The starting design was a 125-residue nanobody set against TusB, a sulfurtransferase complex subunit from a Candidatus Bathyarchaeota archaeon. All structures and binding effects described here were predicted by computation, and none was measured.

Target: MNILGGVFLTDLLYFVTEKDPACITLASAHKNVDVGICLLQDAVYLGVQRQKDGAFNAAVKSGIPIYAAKRDVNLRGLEKLINSEIKLLDYSEIIDLVIKYNRVINM

Starting nanobody: QVQLVESGGGSVQAGGSLRLSCAASGRTFSILFVAWFRQAPGKERENVAVIPIEDGTTYYAESVKGRFTISRDNAKNTVYLQMNSLKPEDTAVYYCAALADEGEDEEGSILELYWGQGTQVTVSS

Co-folded model of the target and the binder:
Amino acid sequence: MNILGGVFLTDLLYFVTEKDPACITLASAHKNVDVGICLLQDAVYLGVQRQKDGAFNAAVKSGIPIYAAKRDVNLRGLEKLINSEIKLLDYSEIIDLVIKYNRVINM
Amino acid sequence: QVQLVESGGGSVQAGGSLRLSCAASGRTFSILFVAWFRQAPGKERENVAVIPIEDGTTYYAESVKGRFTISRDNAKNTVYLQMNSLKPEDTAVYYCAALADEGEDEEGSILELYWGQGTQVTVSS
Repeated sequence: MNILGGVFLTDLLYFVTEKDPACITLASAHKNVDVGICLLQDAVYLGVQRQKDGAFNAAVKSGIPIYAAKRDVNLRGLEKLINSEIKLLDYSEIIDLVIKYNRVINM
Repeated sequence: QVQLVESGGGSVQAGGSLRLSCAASGRTFSILFVAWFRQAPGKERENVAVIPIEDGTTYYAESVKGRFTISRDNAKNTVYLQMNSLKPEDTAVYYCAALADEGEDEEGSILELYWGQGTQVTVSS
């Protein structure tokens, strides 16, 4: 638990490693907590938007920050296909992200 | 719980080399990555190098690329930071950190970032 006088705390970071949209839906279902989603490995395919009504678009509309490992996107040739709302991070930036969150869950 | 112990720090002249070790002990755990950080006096802690356990692809801060090498010995649960061509600006307390399994939640594995106590590296002109 992080208690800082008046400072908004970031609660949960989800690492998603499988290309299963249910993982995005589960991560987005939290109430009263701030959630971030970091797509790793094959899960970066979830960031290739093909439908308006998918789980990814719903998460973006809810204001949930979505990140993806730049290395994983590049290895799969997805640079031009990845949704522009996703922030691409190298590993150093992913570690900095981990430090900002109270808890990290690997799905 | 995971305990991390750094060793190998010390004093060296500029251009010299040191090898730091980060030994992990404690209960059985799943580690996603191990990282080295450093903190110089009056500065914020900064990430220096990362090794993800899954595939071992390393990452380095620009300031140490080509001089530092992170590696691991799976048999000993130990991660190393080989520091070559050391410069006075490399003077800092060096910490290892590991993102490791703490337990389970209904949604997956709960992960925690564990920190070592730090080891001093001093590089003199």

Residues are numbered sequentially along each chain, without an antibody numbering scheme. The nanobody covered the target's helical residues Tyr91, Ser92, Ile95, Val98 and Ile99 with a mixture of CDR and framework side chains. CDR3 ran alongside the target's strand at Val104 and Asn106, pairing backbone to backbone, while CDR2 reached the target's Gln41 and Arg71. Each round compared one mutation with the parent, the best design up to that point.

## Round 1: position 113

L113F was evaluated for its effect on binding, and the predicted call was unfavorable. In the parent, CDR3's Leu113 rested against the target's Ile99. The variant could not be placed reliably, but a rigid ring may fit that helical surface less well than leucine.

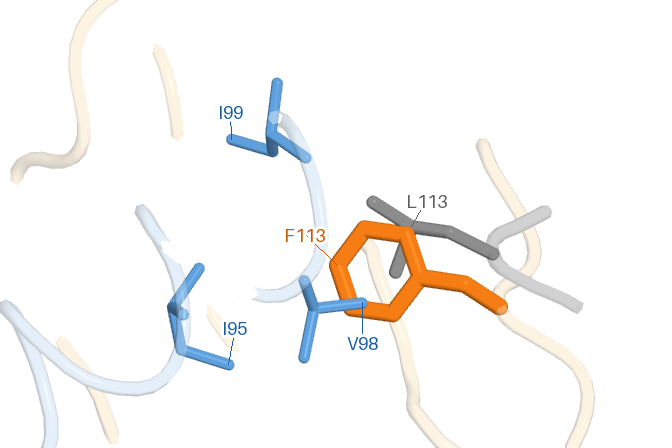
L113F beside the target's Ile95, Val98 and Ile99, with the old side chain gray, the new one orange and target residues blue. Here and below, any dashes link polar atoms that lie close in one sampled model; the discussion ignores those that don't recur across predictions.

## Round 2: position 33

With F33I, the nanobody was predicted to bind worse. Phe33 in CDR1 had lain against the target's Ile95, and the variant gave no dependable complex. Isoleucine is also hydrophobic, so the reach and flat face of the ring probably mattered.

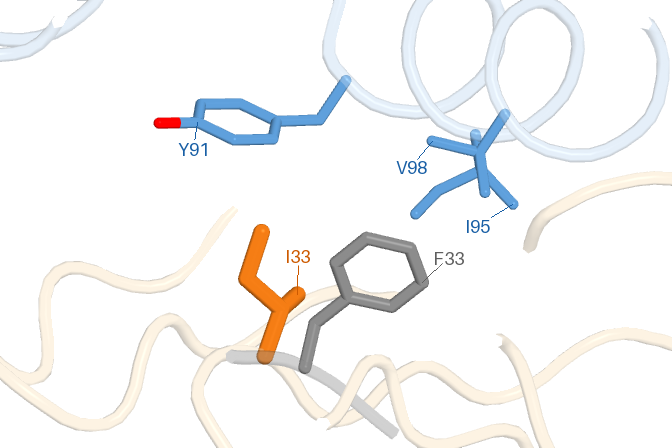
F33I with the target's Tyr91, Ile95 and Val98.

## Round 3: position 99

The L99V form performed worse than the parent in the prediction. CDR3's Leu99 had bridged the target's Phe15 and Val98. The variant's placement was uncertain, though valine, a carbon shorter, would plausibly struggle to reach both.

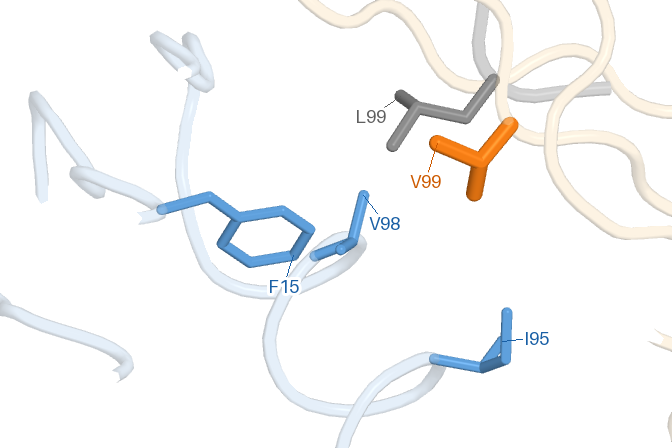
L99V near the target's Phe15, Ile95 and Val98.

## Round 4: position 54

Predicted engagement of the target waned with E54D. Glu54 in CDR2 had hydrogen-bonded to the target's Gln41. Aspartate keeps the charge on a shorter arm and may have fallen short, although there was no trustworthy pose to confirm it.

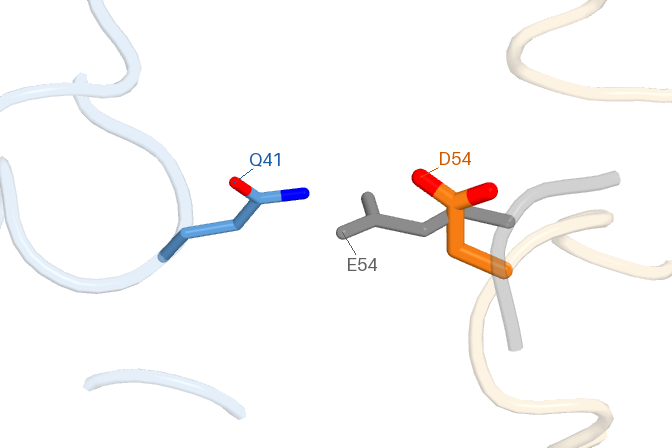
E54D and the target's Gln41.

## Round 5: position 109

For S109I, the computed strength of binding shrank. CDR3's Ser109 had made a backbone hydrogen bond with the target's Asn106, and the variant found no convincing position. Isoleucine has the same backbone groups, so its branched bulk may have crowded the pairing.

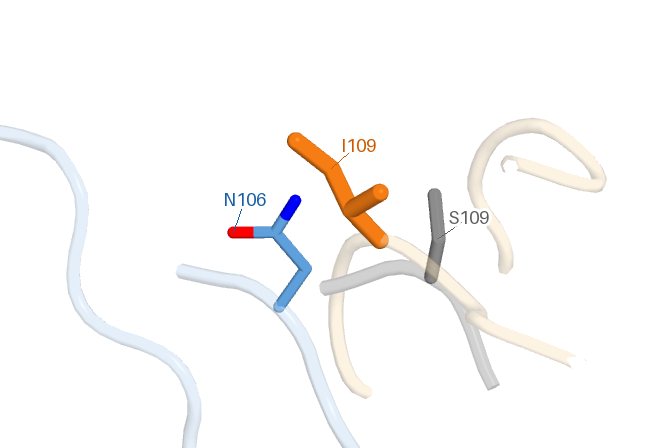
S109I next to the target's Asn106.

## Round 6: position 52

P52N came out ahead of the parent in predicted binding. Pro52 in CDR2 had simply leaned on the target's Tyr91, whereas asparagine kept that contact and added a hydrogen bond. The nanobody's Phe33 now also met Tyr91, and its Thr57 hydrogen-bonded to it. A small polar side chain seemed to suit a tyrosine, which offers both a ring and a hydroxyl. P52N was carried forward.

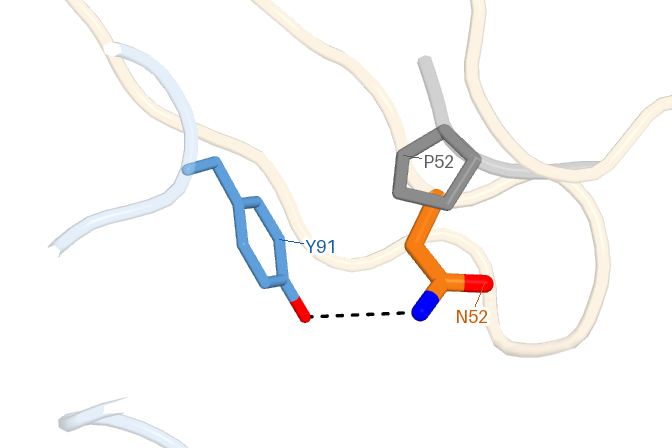
P52N with the target's Tyr91.

## Round 7: position 111

The predicted call on L111P was strongly unfavorable. CDR3's Leu111 had nestled against the target's Phe15, Val104 and Asn106 while pairing its backbone with Val104. The variant had no reliable pose. Proline lacks an amide hydrogen and constrains the chain, so it probably compromised both pairing and packing.

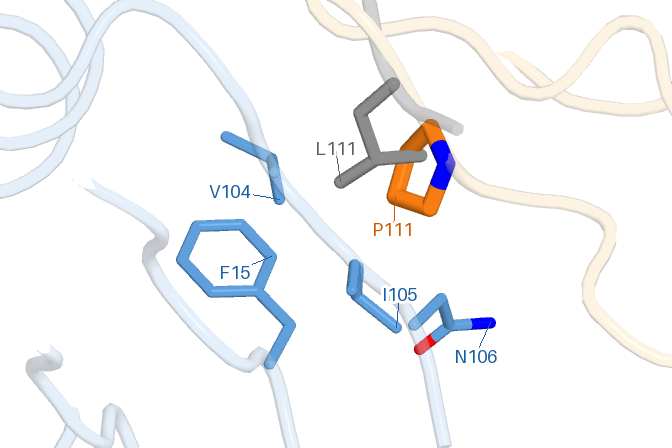
L111P among the target's Phe15, Val104, Ile105 and Asn106.

## Round 8: position 105

With D105T, the nanobody was expected to bind better. CDR3's Asp105 had formed a salt bridge with the target's Arg103, while threonine only grazed the target's Ile105. These contacts do not explain the gain, though exposed salt bridges often contribute little once the cost of shedding water is paid. D105T joined P52N in the parent.

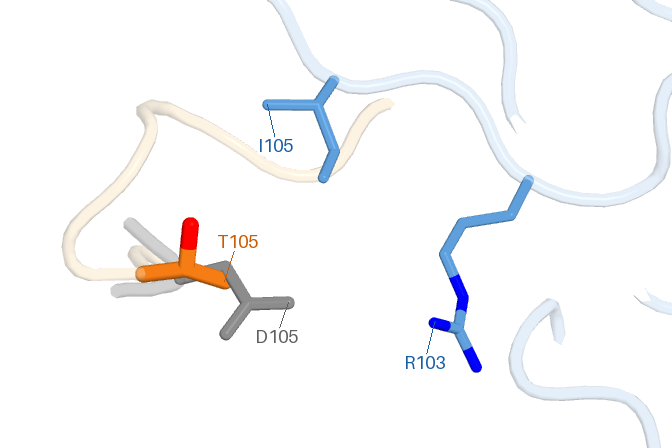
D105T near the target's Arg103 and Ile105.

## Round 9: position 113

The L113W form performed far worse than the parent in the model. Where the nanobody's leucine had touched the target's Ile99, tryptophan spread across Ile95, Val98 and Ile99. Meanwhile, the nanobody's Val50 lost contact with the target's Tyr91, and its Thr57 switched its hydrogen bond from Tyr91 to the target's Arg71. Taken with L113F, this suggested that a large ring here disturbs the wider fit, even when it covers more surface.

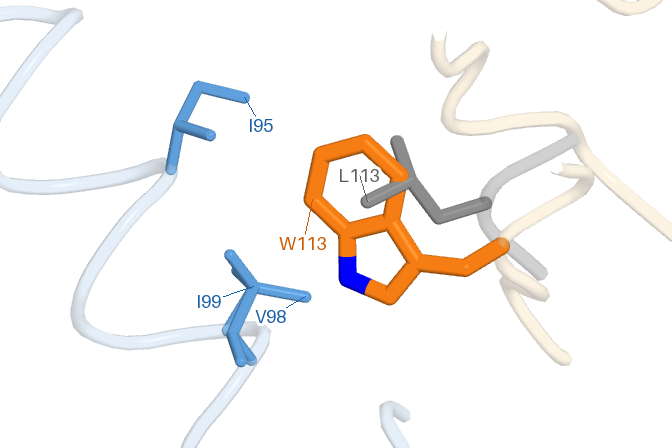
L113W against the target's Ile95, Val98 and Ile99.

## Round 10: position 33

Modelled engagement waned sharply with F33Y. The nanobody's Phe33 by now lay against both Tyr91 and Ile95 of the target, and the variant could not be docked with any certainty. The added hydroxyl may have lacked room or a partner. With isoleucine also losing, the site appeared to prefer a plain aromatic ring.

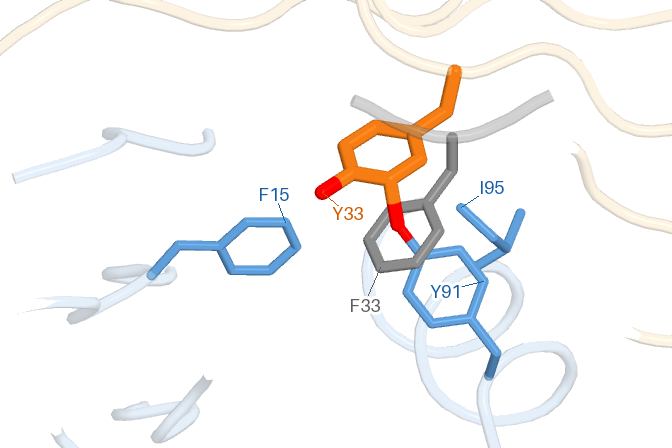
F33Y with the target's Phe15, Tyr91 and Ile95.

## Round 11: position 52

For N52Y, the predicted strength of binding shrank greatly. The nanobody's Asn52 had both touched and hydrogen-bonded to the target's Tyr91, and no dependable complex emerged with tyrosine. Since the compact proline and asparagine had both been accommodated, the ring was probably too large.

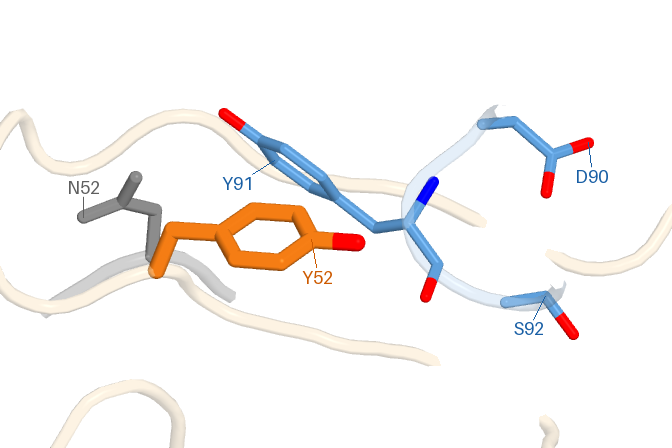
N52Y laid onto the earlier design's pose, with the target's Asp90, Tyr91 and Ser92.

## Round 12: position 111

L111N came out behind the parent in the prediction. The nanobody's new asparagine kept leucine's backbone bond and contact with the target's Val104, but let go of the target's Phe15 and Asn106. Elsewhere, the nanobody's Leu32, Ile110 and Leu113 picked up the target's Phe15, Arg103 and Val98, respectively, without making up the loss. Backbone pairing was apparently not enough without a hydrophobic side chain.

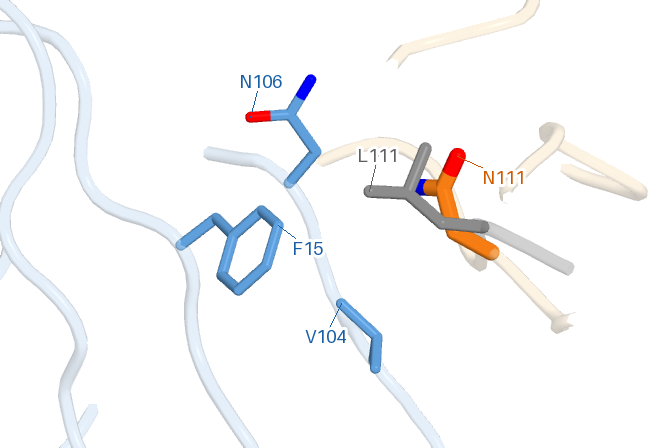
L111N beside the target's Phe15, Val104 and Asn106.

## Round 13: position 112

E112P was evaluated next, and the computed call was strongly unfavorable. CDR3's Glu112 had no persistent contact with the target, yet the variant could not be positioned reliably. The residue lies between the nanobody's Leu111 and Leu113, so proline may have distorted the stretch that presents them.

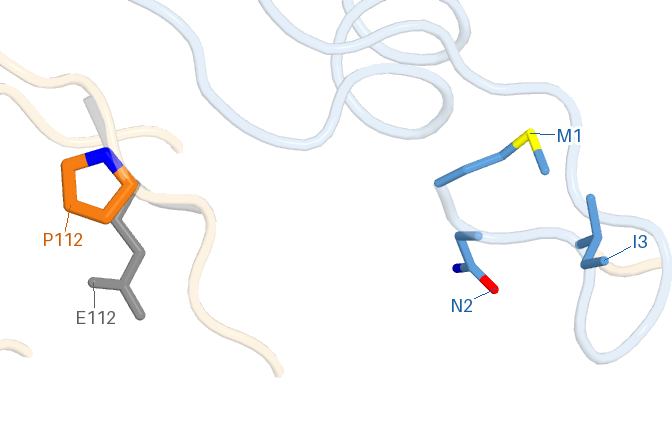
E112P with the target's Met1, Asn2 and Ile3.

## Round 14: position 112

With E112R, the nanobody was predicted to bind worse. Neither its glutamate nor the arginine held a lasting contact with the target, so the interface offers no direct explanation. Both replacements at this position removed a negative charge, which may have mattered for the loop's shape or for longer-range attraction.

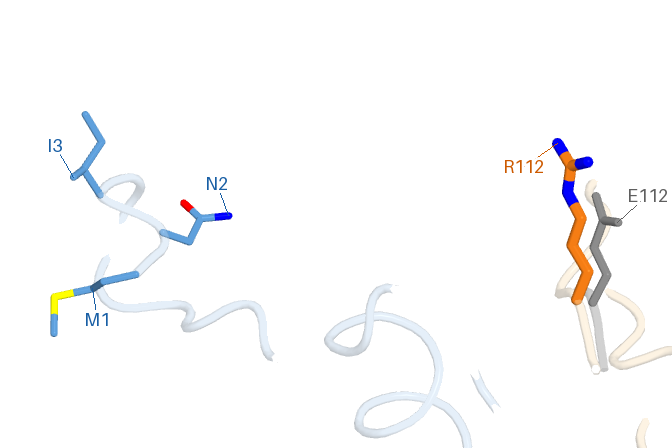
E112R with the target's Met1, Asn2 and Ile3.

## Round 15: position 111

The L111D form performed far worse than the parent in predicted binding, and its placement was unresolved. Aspartate would put a charge where the nanobody's leucine had met the target's Phe15, Val104 and Asn106. Burying that charge probably costs more than burying neutral asparagine, consistent with the larger loss.

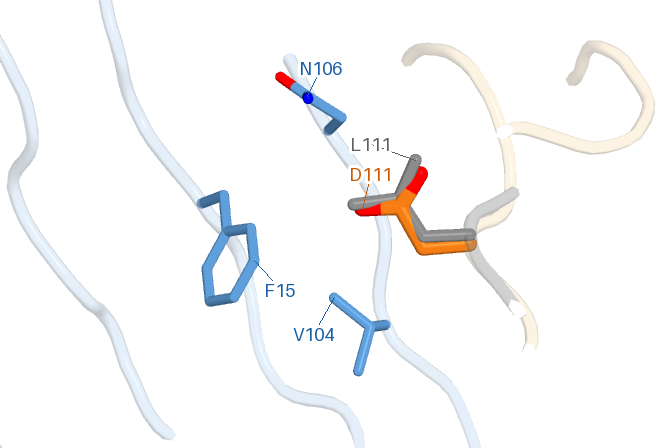
L111D near the target's Phe15, Val104 and Asn106.

## Round 16: position 57

Predicted engagement intensified with T57G. Thr57 in CDR2 had rested against the target's Arg71 and Tyr91 and hydrogen-bonded to the latter, while glycine only brushed them. The lost contacts do not account for the improvement, though extra room or backbone freedom may have let CDR2 settle. T57G was kept.

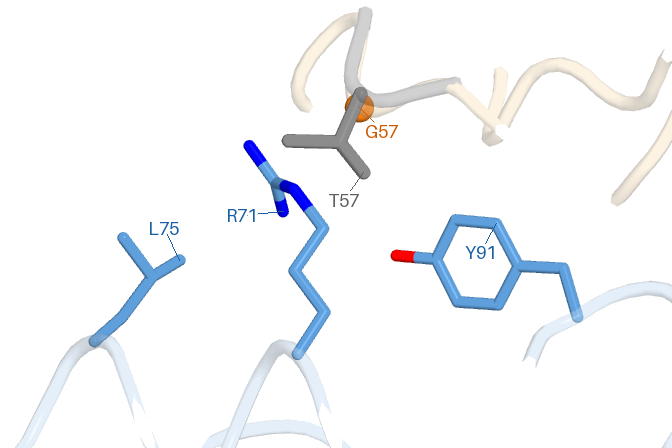
T57G with the target's Arg71, Leu75 and Tyr91.

## The resulting design

The best design overall was P52N+T57G+D105T. It was predicted to bind far better than the start, with a confidently modelled interface. In that complex, the nanobody's Asp55 formed a salt bridge with the target's Arg71, although it also sat near the like-charged Asp72.

Final nanobody: QVQLVESGGGSVQAGGSLRLSCAASGRTFSILFVAWFRQAPGKERENVAVINIEDGGTYYAESVKGRFTISRDNAKNTVYLQMNSLKPEDTAVYYCAALADEGETEEGSILELYWGQGTQVTVSS

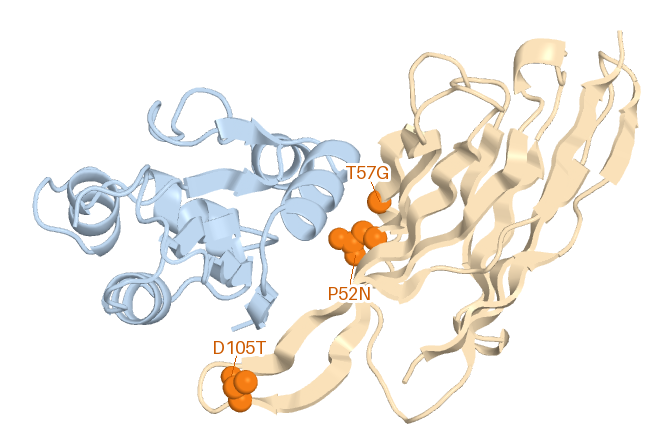
The whole final complex, with the target pale blue, the nanobody pale orange and the side chains that differ from the start as orange spheres.

## What this target wants

The predictions favored closely fitted hydrophobic side chains on the nanobody: Phe33 against the target's Tyr91 and Ile95, Leu99 against Phe15 and Val98, Leu111 against Phe15 and Val104, and Leu113 against Ile99. The nanobody's Ser109 and Leu111 also supplied the backbone pairing with the target's Asn106 and Val104. Its Phe37, Asn47, Val50, Tyr59 and Glu107 contributed contacts too, but were never varied.

Around that core, the models preferred a small hydrogen-bonding asparagine at nanobody position 52 for the target's Tyr91, and a full-length glutamate at 54 for its Gln41. Glycine at nanobody position 57 and threonine at 105 were favored even though each gave up a polar contact.

On the nanobody, the predictions argued against large rings at 52 and 113, isoleucine or tyrosine at 33, shorter side chains at 54 and 99, branched bulk at 109, polar or charged residues at 111, proline at 111 or 112, and charge reversal at 112.